Target, an exo-alpha-sialidase from Actinomycetota: MVPEPPVLSLPRLVAAASSGSTVVAVLALRPPLAVSHDAGLTWRESGRGLPAGRAVAIADDDPDTILYAARNRLYLSRDGGRFWQAVAVELPEIEAVALIG

Starting design, a 124-residue nanobody: EVQLVESGGGLVQPGGSLRLSCAASGRIDGVITMGWYRQAPGKGRELVAGIGISRGRTGYADSVKGRFTISRDNAKNTLYLQMNSLRPEDTAVYYCAFLKLVLVGGQDTLANYWGQGTLVTVSS

Here is the predicted structure of the unmutated complex.
Amino acid sequence: MVPEPPVLSLPRLVAAASSGSTVVAVLALRPPLAVSHDAGLTWRESGRGLPAGRAVAIADDDPDTILYAARNRLYLSRDGGRFWQAVAVELPEIEAVALIG
Amino acid sequence: EVQLVESGGGLVQPGGSLRLSCAASGRIDGVITMGWYRQAPGKGRELVAGIGISRGRTGYADSVKGRFTISRDNAKNTLYLQMNSLRPEDTAVYYCAFLKLVLVGGQDTLANYWGQGTLVTVSS
């Protein structure tokens, strides 16, 4: 048995959510988000210009739909975190799917 | 810590089937995604299939959709990959991996934990 050492991916993690092979992470960095489409093997930056936040959710039936909560604001992406737009307060329920343990 | 051991690889003819298993032992708390990856000679490691812990939604590489199925058995802490209609281009070392939330040096991070791999050869 030759165990491979774990590979650390992201500094200053605040929250994460996953759906299928998509993982979205909230970081205490700028930009505040990182997205993986290969279950954490590779990552790209997301959310340039968005404020620091603490919660993220991915729609269960559409991993391209992501909701990000930053302070008292909500931001929605419908393209896997490439574009974000501020969302009115009348949005339906937000699901937070990952906790830092 | 979590340790992963893959099994089930081997030599199979085109059109055949194999079932890969990944036995997990140790601490599995904090796992958010599990996946199968493969690495063919001279190529980088690529995702084959992933499954999220929360709702169990699966995702597949386009090259394997409809042929491969990822599943898990929570009671046995085992991840499976059922591979049907195998093709020579599926030849690779297959790895399982768990993405886990961990605390390192007082800071939360994500870590990938890898098995040692199991070879699948698809050849006449």

The site centres on a strand near the target's N terminus, V7 to P11, along which the binder's CDR3 makes backbone hydrogen bonds. Nearby lie the target's hydrophobic L13, L41 and W43. The binder's framework meets the target loop from D38 to L41, while CDR1 and CDR2 reach towards target S18 to G20 and the acidic pair D60 and D61.

Residues are numbered sequentially along each chain, not by an antibody scheme. All structures and changes in binding here are computed, not measured. Each variant is made from, and compared with, the best design so far, called the parent.

## Variant 1: Y113W

The Y113W interface is predicted to be worse than the parent's. In CDR3, Y113 rests against target P6, a common pairing of aromatic ring and proline. Tryptophan finds no steady contact, which suggests that its larger ring fits poorly here. The edit is dropped.

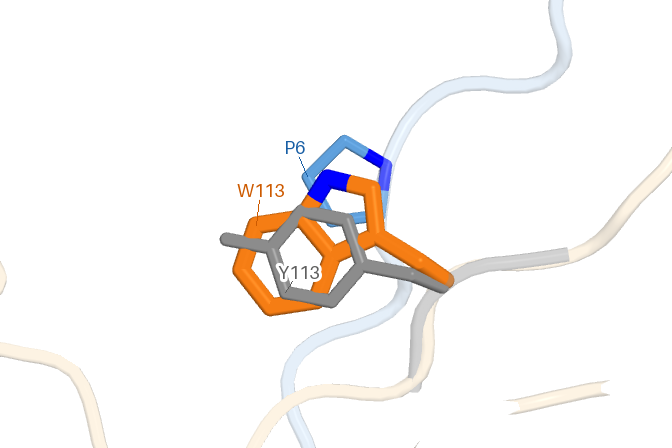
Y113W beside target P6, with the old side chain in gray, the new one in orange and the target in blue. These views use one predicted model apiece and draw its polar contacts as dashes; some don't hold up in repeat predictions, and the text doesn't count them.

## Variant 2: G52L+A111G

G52L+A111G is expected to weaken the complex greatly. In the parent, G52 in CDR2 grazes target S18 and G20, and A111 in CDR3 grazes target P6 to L8. The variant cannot be placed reliably, so it offers no contacts to interpret. Leucine might crowd the target, or glycine might loosen CDR3. Neither is kept.

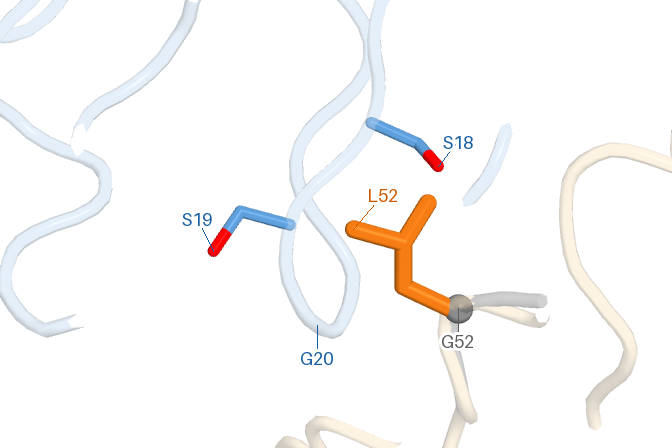
G52L near target S18, S19 and G20, with the variant laid onto the parent's pose.

## Variant 3: Q107E

With Q107E, interaction with the target is predicted to be favoured. In CDR3, Q107 simply lies against target R12. Glutamate keeps that contact and adds a salt bridge to the arginine, a hydrogen bond to its backbone and packing against target P11. Charge pairing with little change in size probably explains the gain, even though binder T109 loses its hydrogen bond to target L10. This variant becomes the parent.

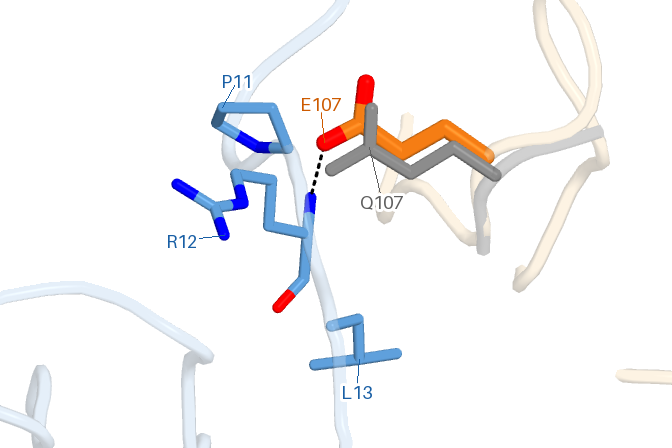
Q107E with target P11, R12 and L13.

## Variant 4: I32V+N112L

Predicted binding strength for I32V+N112L is higher than for the parent. In CDR3, leucine preserves the backbone pairing with target V7 but trades asparagine's hydrogen bonds to target S9 and G40 for packing against G40 and L41. In CDR1, V32 keeps the backbone hydrogen bond to target S18 and also touches target A16. Added nonpolar contact may help at either position, and both edits are carried forward.

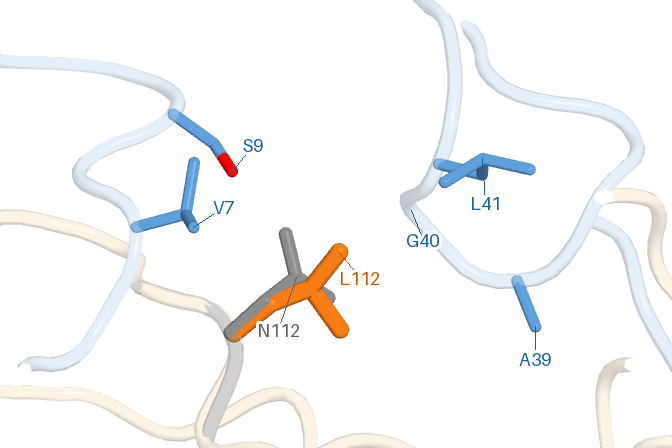
N112L with target V7, S9, A39, G40 and L41.

## Variant 5: L110S

The modelled interface of L110S is far worse than the parent's. In CDR3, L110 pairs its backbone with target S9 and L10 and sets its side chain against target L10, L13 and W43. Serine only skims the strand, losing both the packing and the backbone bonds. The hydrophobic side chain therefore seems to hold this stretch of backbone in place. Leucine stays.

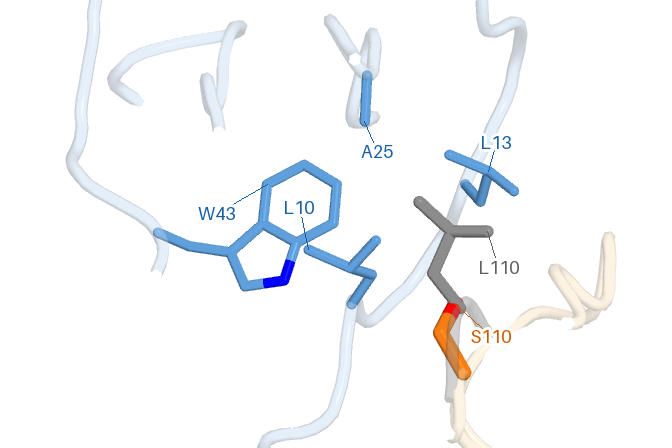
L110S with target L10, L13, A25 and W43.

## Variant 6: G52D+L101I

G52D+L101I is expected to strengthen the complex. Where glycine hardly reaches the target, D52 fits against target S18, S19 and G20 and hydrogen bonds to the G20 backbone. In CDR3, I101 turns a marginal contact with target L13 into real packing. A short polar group plausibly suits the serines and backbone, as isoleucine suits the leucine, but their contributions cannot be separated. Both join the parent.

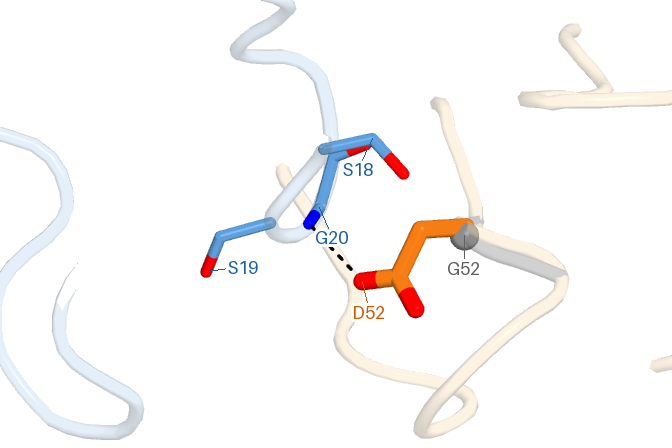
G52D with target S18, S19 and G20.

## Variant 7: L112D

With L112D, the interaction is predicted to be strongly disfavoured. Binder L112 pairs with the backbone of target V7 and leans on target L41. In the variant the pose shifts, and D112 forms a salt bridge with target R44 while sitting near the like charge of target E45. The salt bridges to target E4 and R12 disappear. A charge is probably hard to accommodate in the original nonpolar spot. The parent stands.

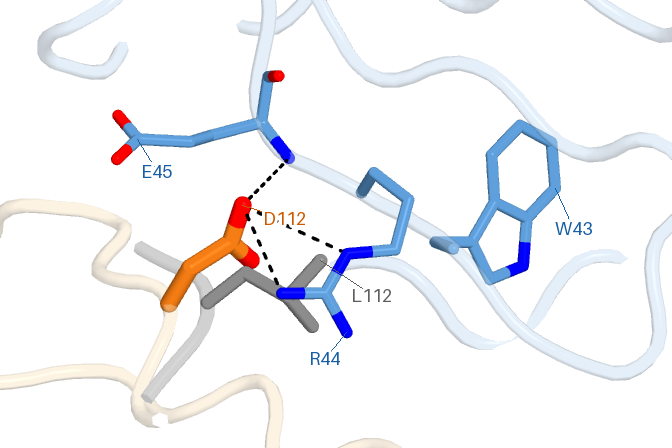
L112D with target W43, R44 and E45, the parent laid onto the new pose.

## Variant 8: G50L+R57Q

Computed binding for G50L+R57Q is weaker than for the parent. Both edits lie in CDR2. L50 packs against target G20 and S21, where glycine only brushes S21. Q57 gives up arginine's packing and hydrogen bond with target D60, bonding to the target G20 backbone instead. The cost may come from leaving the acidic loop or from added bulk at position 50. Both edits are dropped.

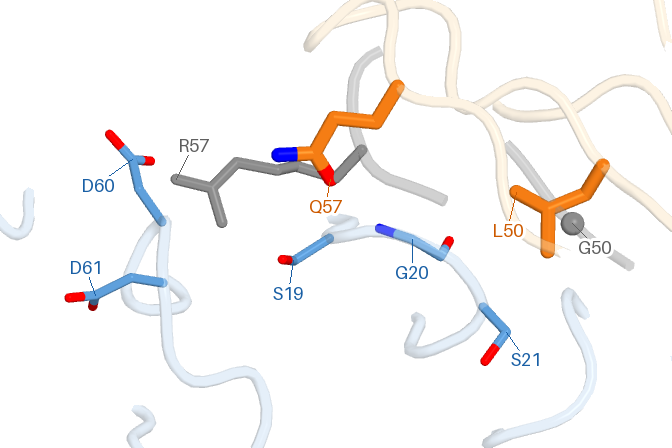
G50L+R57Q with target S19, G20, S21, D60 and D61.

## Variant 9: R57N+L112Y

The R57N+L112Y interface is predicted to be worse than the parent's. N57 lacks arginine's charge but hydrogen bonds to target S19, G20 and D60. Y112 stays paired with target V7 and exchanges packing on target L41 for contact with G40 and hydrogen bonds to that loop's backbone. Meanwhile, binder Y37 loses its bond to target D38. The new polar contacts apparently do not repay the losses, and neither edit is kept.

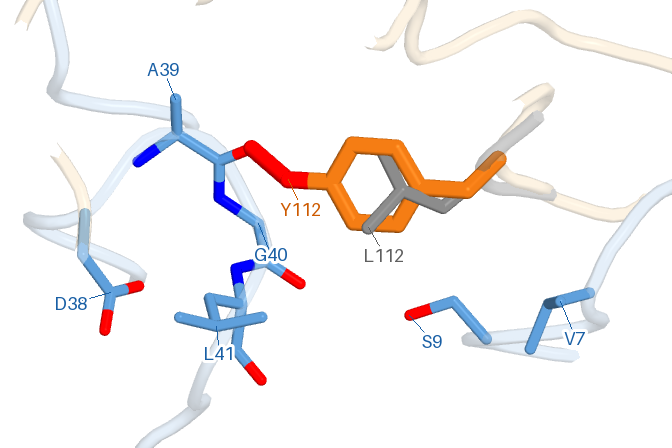
L112Y with target V7, S9 and D38 to L41.

## Variant 10: V32I+D52S

V32I+D52S is expected to leave the complex about as stable as before. Restoring I32 brings back a backbone hydrogen bond to target S18, which V32 only grazes in this parent. Like aspartate, S52 touches target S18 and S19 and bonds to the G20 backbone. This suggests that position 52 can do its job without a charge. The parent is retained.

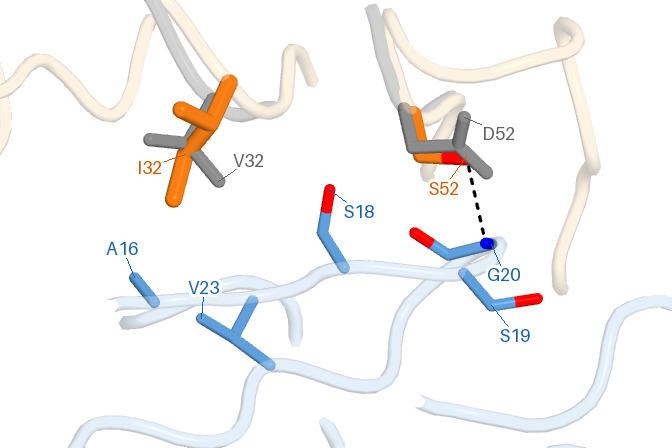
V32I+D52S with target A16, S18, S19, G20 and V23.

## Variant 11: T58W+V104R

With T58W+V104R, the interaction is predicted to be disfavoured. Position 58 in CDR2 scarcely meets target G20 with either side chain. In CDR3, V104 packs against target L8, whereas arginine only brushes target S9, and binder E107 also loses its salt bridge to target R12. These changes point towards V104R, though no variant tests it alone. Both edits are dropped.

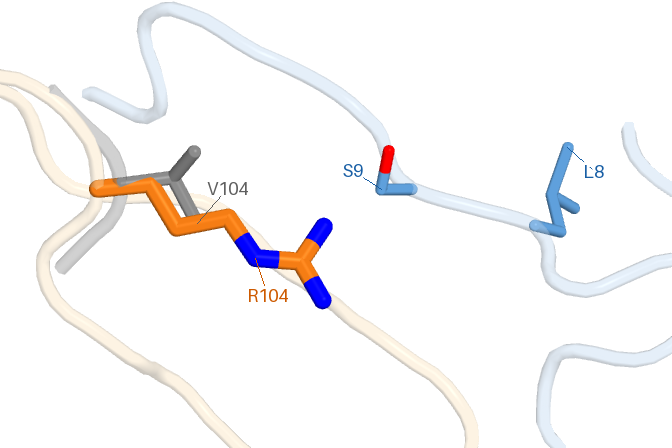
V104R with target L8 and S9.

## Variant 12: L99P+L110A

Predicted binding strength for L99P+L110A is far lower than for the parent. These CDR3 leucines cover separate patches: L99 meets target V23 and G40, and L110 meets target L10, L13 and W43. No dependable pose emerges for the variant. Alanine may be too small to fill its patch, and proline may distort the base of the loop. Both leucines stay.

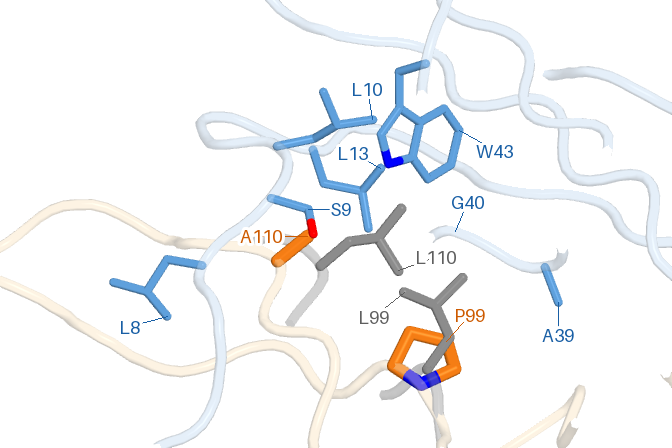
L99P+L110A laid onto the parent's pose, with target L8 to L10, L13, A39, G40 and W43.

## Variant 13: S54D

The modelled interface of S54D is about equal to the parent's. In CDR2, S54 makes only a glancing contact with target S18, and aspartate makes no lasting one. The position appears too peripheral for this change to matter, and the edit is not kept.

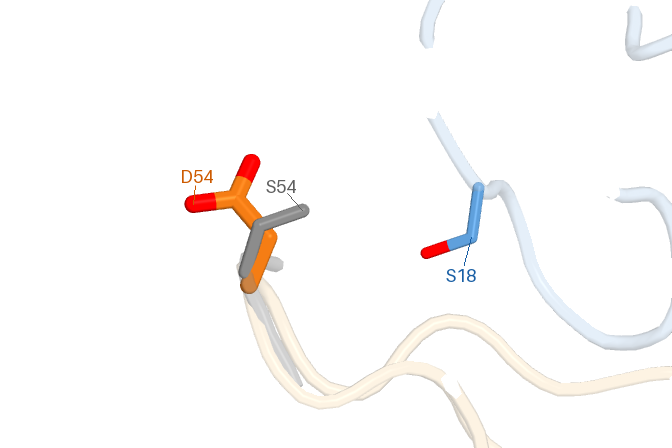
S54D near target S18.

## Variant 14: L112Y+Y113N

L112Y+Y113N is expected to weaken the complex greatly. Y112 again bonds to the backbone of target A39 to L41, this time keeping the L41 packing, and N113 still touches target P6. As in variant 9, binder Y37 loses its bond to target D38. The contacts do not readily explain so large a drop, although asparagine may be a poor substitute for a ring against proline. The parent stands.

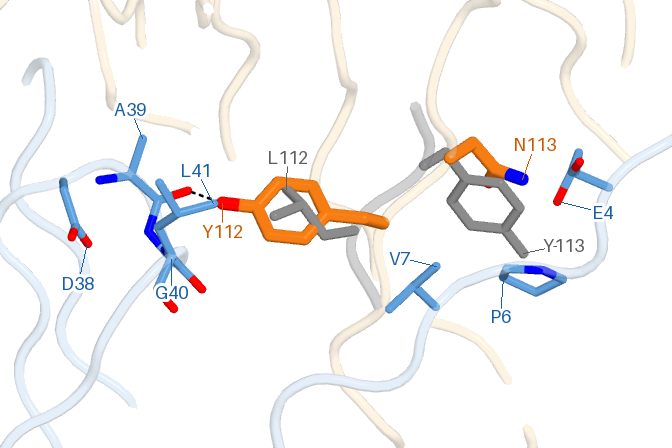
L112Y+Y113N with target E4, P6, V7 and D38 to L41.

## Variant 15: T33V+T109E

With T33V+T109E, the interaction is predicted to be essentially unaffected. In CDR1, valine replaces threonine's hydrogen bond to the target A39 backbone with packing on the same residue. In CDR3, E109 keeps contact with target P11 and swaps packing on target L8 for a hydrogen bond to target S9. The exchanges seem to balance, and neither edit is carried forward.

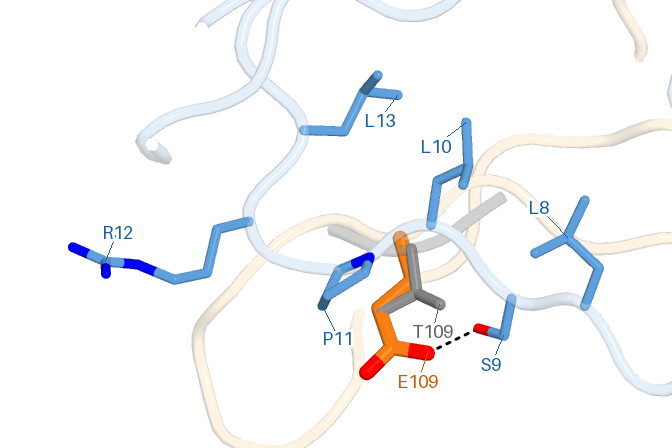
T109E with target L8 to L13.

## Variant 16: D52E+L112D

Computed binding for D52E+L112D is far weaker than for the parent. The binder adopts a different pose, with E52 against target L41 instead of S18 to G20. D112 again leaves target V7 for R44 and the like-charged E45. Since L112D alone causes a large predicted loss, it could account for this one, leaving little to conclude about D52E. Both are dropped.

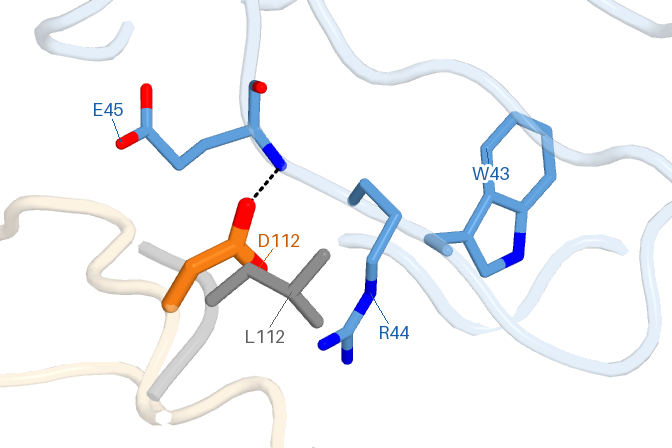
L112D near target W43, R44 and E45, with the parent laid onto the new pose.

## Variant 17: R57K+L110V

The R57K+L110V interface is predicted to be level with the parent's. Lysine replaces arginine's contacts with target D60 by a salt bridge to target D61. V110 no longer reaches target W43, but keeps the backbone pairing and the packing against target L10 and L13. Each edit seems to preserve the useful property, positive charge at 57 and hydrophobic bulk at 110. The parent is retained.

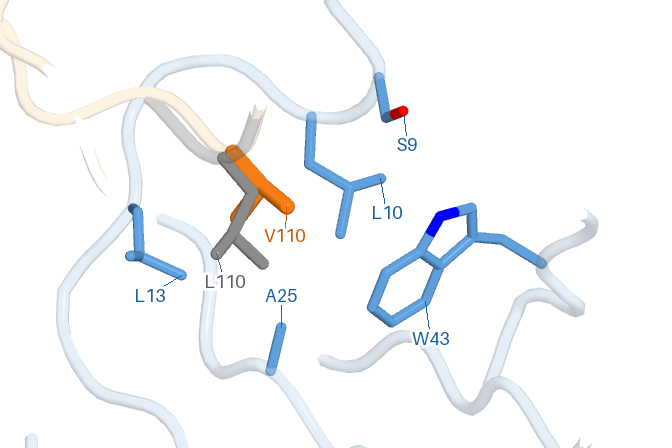
L110V with target S9, L10, L13, A25 and W43.

## Variant 18: T109E

T109E alone is expected to leave the strength of the complex about unchanged. As in variant 15, glutamate keeps target P11, loses L8 and hydrogen bonds to S9, while binder L110 loses its backbone bond to that same serine. One bond apparently substitutes for another, and threonine stays.

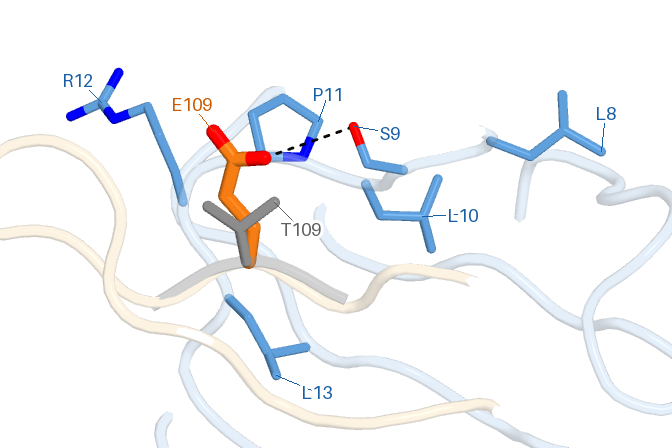
T109E alongside target L8, S9, L10, P11, R12 and L13.

## The final design

The best design is variant 6, which carries I32V+G52D+L101I+Q107E+N112L. It is predicted to bind far better than the starting design, and its interface is modelled with confidence.

Final sequence: EVQLVESGGGLVQPGGSLRLSCAASGRIDGVVTMGWYRQAPGKGRELVAGIDISRGRTGYADSVKGRFTISRDNAKNTLYLQMNSLRPEDTAVYYCAFLKIVLVGGEDTLALYWGQGTLVTVSS

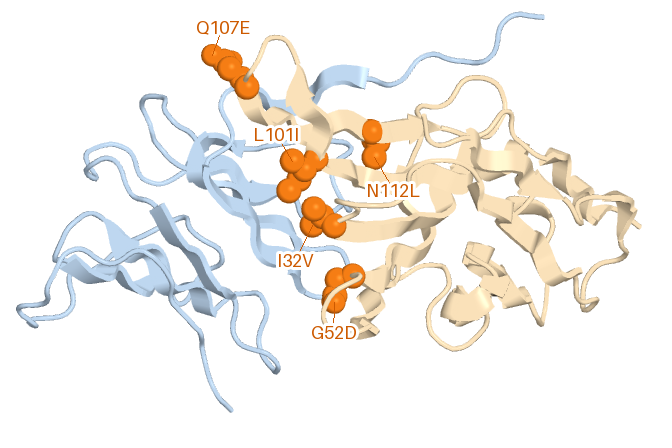
The final complex, with the target in pale blue, the binder in pale orange and the side chains that differ from the start as orange spheres.

## What this target wants

The predictions favour a CDR3 that pairs its backbone with the target's V7 to L13 stretch and supports that pairing with hydrophobic side chains. Binder position 110 needs nonpolar bulk against target L10 and L13, with leucine suitable and valine apparently tolerated. Leucine also suits position 112, beside target L41, and tyrosine suits 113, against target P6. Binder L99, I101 and V104 add further packing, although none is tested alone.

Around this core, the predictions favour glutamate at binder position 107 opposite target R12, the only gain traced to a single edit. Paired edits suggest a small polar residue at 52, facing target S18 to G20, and a positive one at 57, near target D60 and D61. Binder positions 33, 54 and 109 tolerate the changes tried, and the salt bridge from binder R45 to target E4 often disappears with no net predicted cost.

The clearest things to avoid are serine at 110, aspartate at 112 and tryptophan at 113. Tyrosine at 112, asparagine at 113, arginine at 104, and the pairs G52L+A111G, G50L+R57Q and L99P+L110A also accompany weaker predicted binding, though in these cases the loss cannot be assigned to one edit.